Exploring a nanobody interface with a 16S rRNA methyltransferase

The starting design is a 125-residue nanobody modelled against 16S rRNA (uracil(1498)-N(3))-methyltransferase from Eubacteriales, which it meets mainly through its CDR3 loop. All structures and outcomes here are predictions, with no experimental measurements behind them.

Target sequence: MLTDNEFQHIMSIQKNFIDCNIKFYKIGDNISYDLISISNSNKKFKLDVDRRTRSIALNKIKIQNRLDIPLIRVDINSPPHINLDGTKTSRNNIHIYKEGYDLKWAMNLEGFHSIYFKNTNIFNNLFIDFCKYCNIDISKLNNFQGVI

Starting nanobody: QVQLVETGGGLVQTGGSLRLSCKASGRNVRIHEMGWFRQAPGKERDFVAKIITEDGETTYADSVKGRFTISRDNASNMVYLLMNNLKPEDTAVYYCAATTPFDVPLSPDEIFPYWGQGTQVTVSS

Numbering runs sequentially along each chain, not by an antibody scheme. In CDR3, P101 and F102 share target Y133, T100 and D103 hydrogen-bond to target Q8, and V104 and L106 rest against target W105. From CDR1, R30 also reaches target Y133, while H32 meets target F112, I115 and Y116. In CDR2, E54 forms a salt bridge with target K132.

Each step makes replacements in the parent, the best nanobody so far.

Problem: Binder P101 touches target Y116 and Y133, and its backbone hydrogen-bonds to H113 and Y133. Binder F102 lies against target F7, M11 and Y133. What do P101->F and F102->V do?

Solution: Predicted binding is far weaker, and the variant cannot be placed reliably. Proline may shape the loop so that the neighboring ring meets its hydrophobic patch, though either replacement could be responsible.

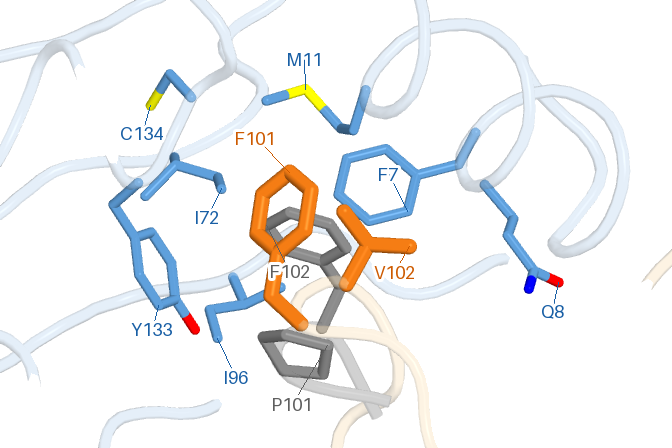
P101->F and F102->V near target F7, M11 and Y133, with old side chains gray, new ones orange and target residues blue. Only one of the repeated predictions is pictured each time, with dashes for its possible hydrogen bonds; the discussion ignores those that don't recur across predictions.

Problem: Binder H32 contacts target F112, I115 and Y116, hydrogen-bonding to the last. Binder L106 contacts target K98, Y101 and W105. How do H32->L and L106->F fare?

Solution: The variant ranks far worse, with no dependable binding geometry. Leucine's side chain cannot make histidine's hydrogen bond, and phenylalanine may fit poorly where a branched leucine sits.

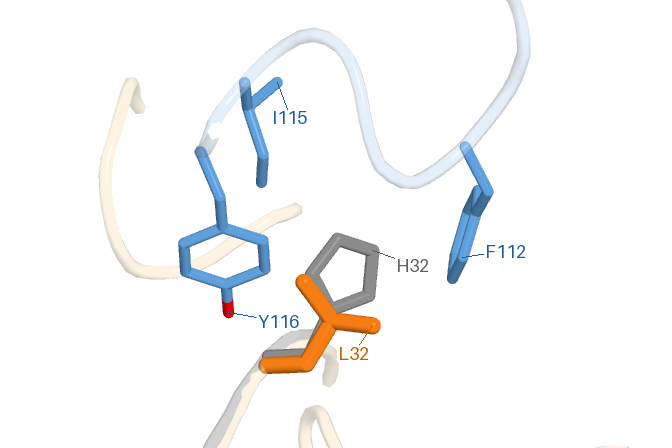
H32->L beside target F112, I115 and Y116.

Problem: Binder P101 rests on target Y116 and Y133, binder D103 hydrogen-bonds to target Q8, and binder Y114 grazes that glutamine. What follows from P101->S, D103->E and Y114->M?

Solution: The combination scores far below the parent and yields no trustworthy complex. Serine may loosen a loop that proline holds in shape, but its effect is not isolated.

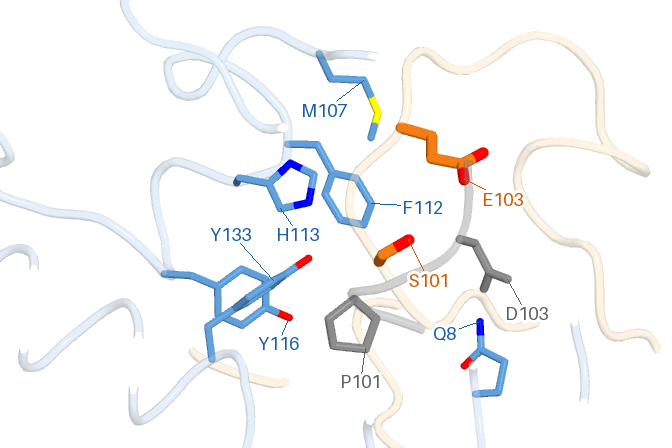
P101->S and D103->E laid onto the parent's pose, near target Q8, Y116 and Y133.

Problem: Binder R30 lies along target Y133 and hydrogen-bonds to the backbone of K132 and Y133. Binder D103 and Y114 both reach target Q8. What happens with R30->P, D103->H and Y114->H?

Solution: Predicted binding is about the same, and the parent stays. P30 only brushes target S12, H103 skims target Q8, K98 and M107, and H114 has no lasting contact. New backbone hydrogen bonds, from binder F102 to target Q8 and binder V104 to target K98, may offset the losses.

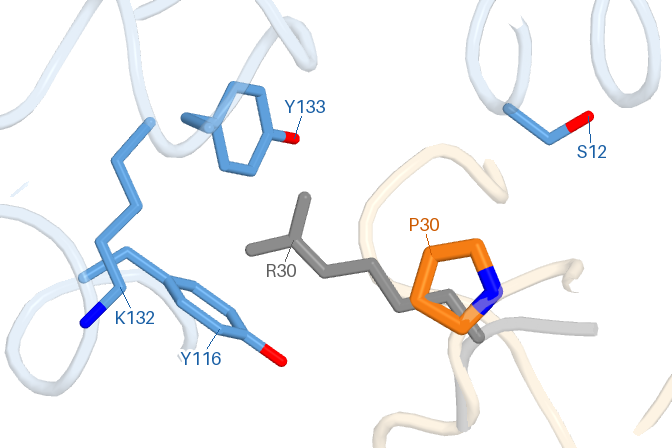
R30->P with target S12, K132 and Y133.

Problem: Binder F102 meets target F7, M11 and Y133, while binder L106 meets target K98, Y101 and W105. What is the effect of F102->L and L106->A?

Solution: The pair is expected to reduce affinity greatly, and the pose becomes uncertain. Both side chains stay nonpolar but shrink, suggesting that size or shape matters in at least one of these patches.

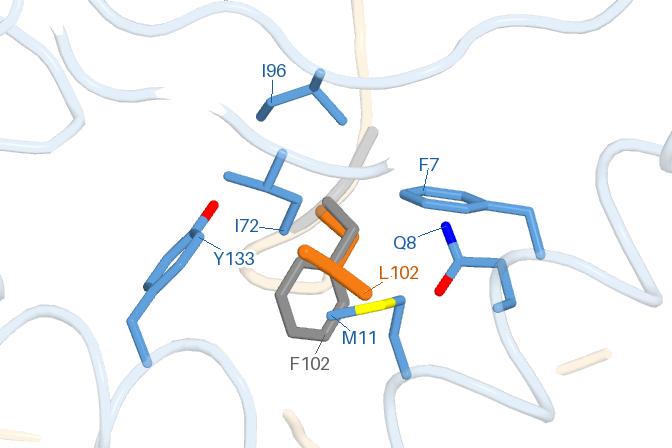
F102->L near target F7, M11 and Y133.

Problem: Binder N28 rests against target S12, and binder R30 bonds to the target backbone at K132 and Y133. How do N28->T and R30->Y compare?

Solution: The variant ranks worse. T28 hardly reaches target S12, Y30 finds no stable partner, and binder H32 loses its packing against target I115. Losing arginine may cost more here than in the proline variant because no new bonds compensate.

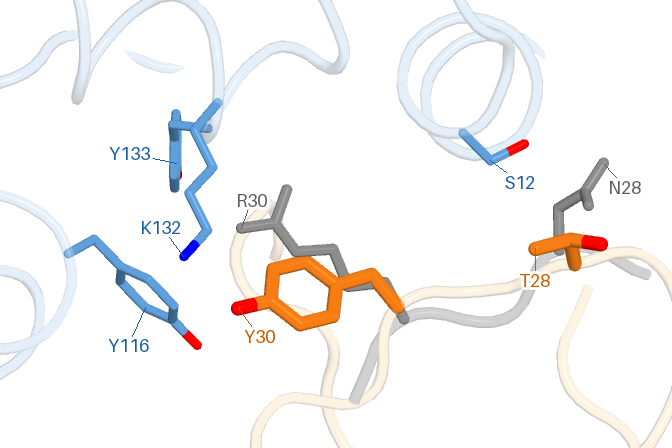
R30->Y and N28->T with target S12, K132 and Y133.

Problem: With binder N28 against target S12 and binder L106 against target K98, Y101 and W105, what do N28->H and L106->Y bring?

Solution: Predicted binding is weaker. H28 contacts target S12 and I13, while Y106 keeps target K98 and W105 but loses Y101. An aromatic ring may suit this patch less than leucine, which would also fit the earlier phenylalanine variant.

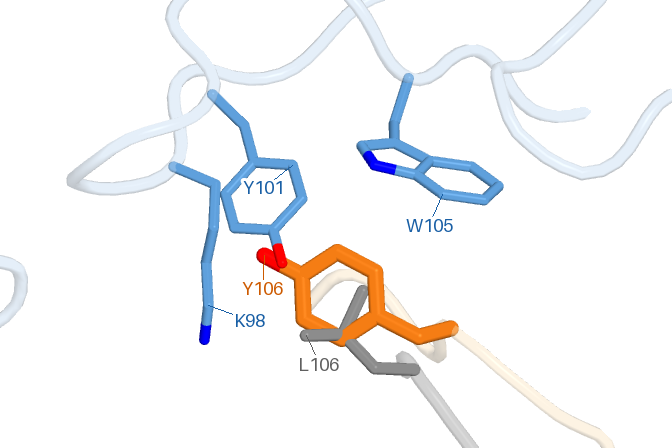
L106->Y beside target K98, Y101 and W105.

Problem: Binder T100 hydrogen-bonds to target Q8, and binder F102 sits among target F7, M11 and Y133. What comes of T100->V and F102->Y?

Solution: The design scores far below the parent, without a credible placement. Valine lacks threonine's hydrogen-bonding hydroxyl, while tyrosine brings a hydroxyl into largely nonpolar surroundings. Either could be costly.

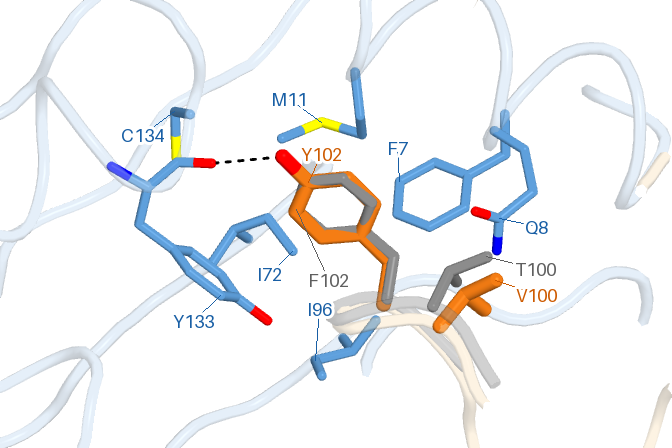
F102->Y and T100->V near target F7, Q8, M11 and Y133.

Problem: Binder N28 touches target S12, whereas binder T53 has no consistent partner on the target. Where do N28->G and T53->M leave the design?

Solution: It ranks better and becomes the parent. G28 only grazes target S12, and M53 makes no lasting contact, so the contacts do not explain the gain. Glycine's backbone freedom might help CDR1 settle.

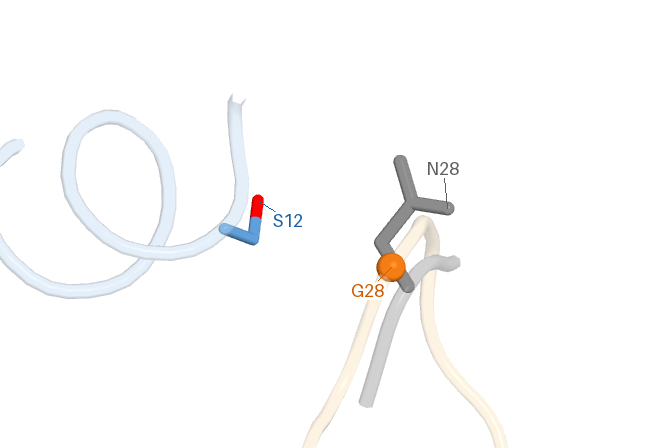
N28->G beside target S12.

Problem: Binder H32 hydrogen-bonds to target Y116, binder E54 leans on target I115, and binder F102 covers target F7, M11 and Y133. What about H32->W, E54->Y and F102->G?

Solution: Predicted binding is far weaker, and no reliable arrangement emerges. Glycine removes the ring that covers the hydrophobic patch, and the two larger aromatics may crowd the surface around target I115.

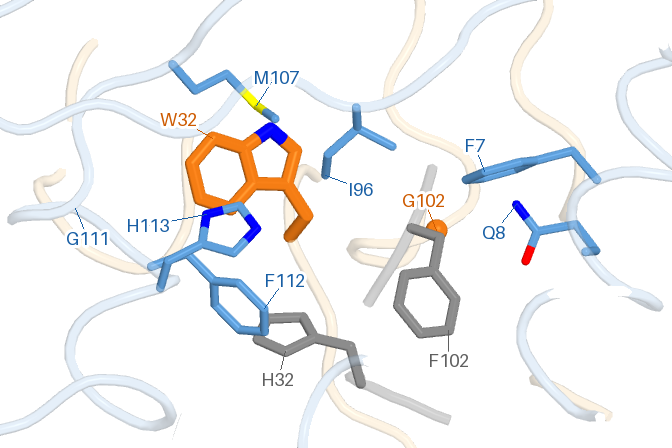
F102->G and H32->W with target F7, Q8, F112 and H113.

Problem: Binder V29 has no persistent target contact, binder E54 touches target I115, and binder D103 hydrogen-bonds to target Q8. How do V29->I, E54->L and D103->S fare?

Solution: They are expected to enhance affinity, and all three carry forward. I29 stays off the interface, L54 rests on target I115, and S103 skims target Q8 and M107. Binder F102 gains a backbone hydrogen bond to target Q8, and binder E110 a salt bridge with target K98. These bonds may help, and leucine plausibly suits a nonpolar isoleucine better than charged glutamate does.

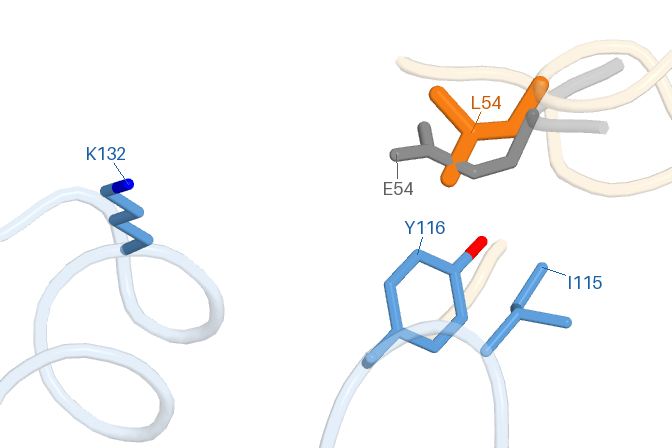
E54->L near target I115, Y116 and K132.

Problem: Binder T99 just reaches target F112, and binder I111 has no regular target contact. What do T99->I and I111->E do?

Solution: The variant scores above the parent and takes its place. I99 now sits against target F112, E111 has no stable partner, and the salt bridge from binder E110 to target K98 disappears. Added hydrophobic contact with the aromatic ring is a likely reason, although the two replacements are not tested separately.

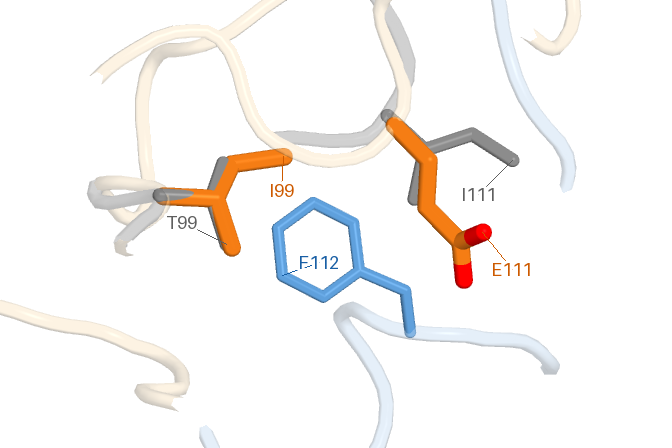
T99->I and I111->E, shown with target F112.

Problem: Binder I52 lightly brushes target I115, while binder D109 makes no sustained contact. What results from I52->T and D109->E?

Solution: The variant ranks about level with the parent, which is kept. T52 still brushes target I115 and E109 remains unengaged, so both positions probably contribute little to the interface.

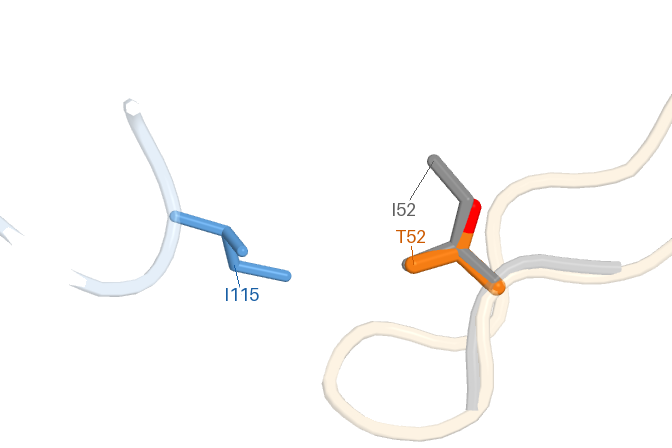
I52->T beside target I115.

Problem: Binder H32 and P101 both contact target Y116, and binder F102 meets target F7, M11 and Y133 while its backbone bonds to Q8. What is the effect of H32->W, P101->L and F102->E?

Solution: The set is expected to reduce affinity sharply, leaving the binding mode unresolved. A charge in the hydrophobic patch is probably unfavorable, and tryptophan's bulk or the loss of proline's rigidity may add to the cost.

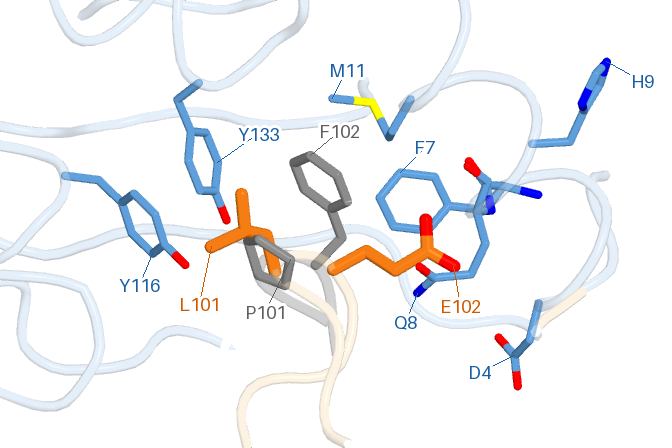
P101->L and F102->E laid onto the parent's pose, near target F7, M11, Y116 and Y133.

Problem: Binder H32 and T100 hydrogen-bond to target Y116 and Q8, respectively, and binder S103 grazes target Q8, I96 and M107. How do H32->F, T100->E and S103->Y compare?

Solution: The variant ranks far worse and has no convincing pose. Phenylalanine keeps a ring but lacks histidine's bonding nitrogens, while glutamate and tyrosine may be too large for the space around target Q8.

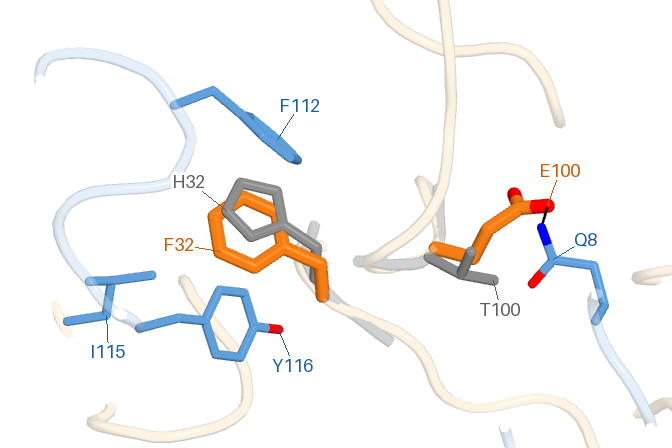
H32->F and T100->E with target Q8, F112, I115 and Y116.

Problem: Binder R30 lies against target Y133 and bonds to its backbone, while binder T100 touches and hydrogen-bonds to target Q8. What happens with R30->Q and T100->V?

Solution: Predicted binding is far weaker, and the complex cannot be modelled with confidence. Since an earlier variant tolerates losing R30, and both variants with V100 fall sharply, the missing threonine hydroxyl is the likelier cause.

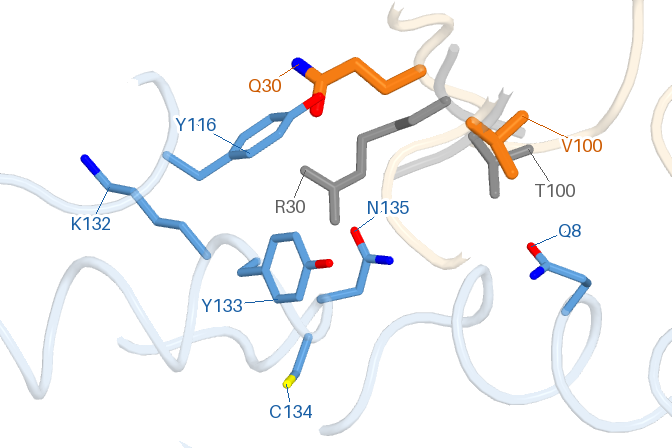
R30->Q and T100->V near target Q8, K132 and Y133.

The best design overall carries N28->G, V29->I, T53->M, E54->L, T99->I, D103->S and I111->E. It ranks far better than the start, and its interface is predicted with moderate confidence.

Final nanobody: QVQLVETGGGLVQTGGSLRLSCKASGRGIRIHEMGWFRQAPGKERDFVAKIIMLDGETTYADSVKGRFTISRDNASNMVYLLMNNLKPEDTAVYYCAAITPFSVPLSPDEEFPYWGQGTQVTVSS

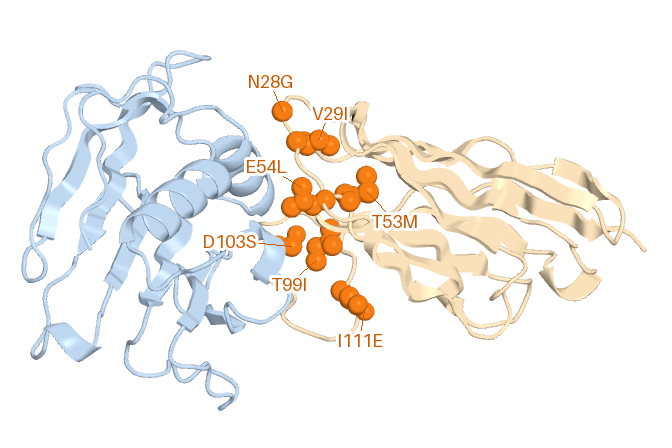
The whole final complex, with the target pale blue, the binder pale orange and side chains that differ from the start as orange spheres.

What does this target want from a binder? The predictions favor keeping a closely fitted core: histidine at 32 to pack and hydrogen-bond at target Y116, threonine at 100 to offer a hydroxyl to target Q8, proline at 101 with its backbone bonded to target H113 and Y133, and phenylalanine at 102 against target F7, M11 and Y133. Every variant that alters this core ranks far worse, though always with several replacements at once.

Around the core, they favor aliphatic side chains: L54 on target I115, I99 on target F112, and V104 and L106 on target W105. Binder R30 seems worth keeping unless other bonds compensate, and small residues are accommodated at binder positions 28 and 103. The predictions argue against shrinking F102 or making it polar, removing the hydrogen-bonding groups of H32 or T100, replacing P101, and trading L106 for alanine or an aromatic ring.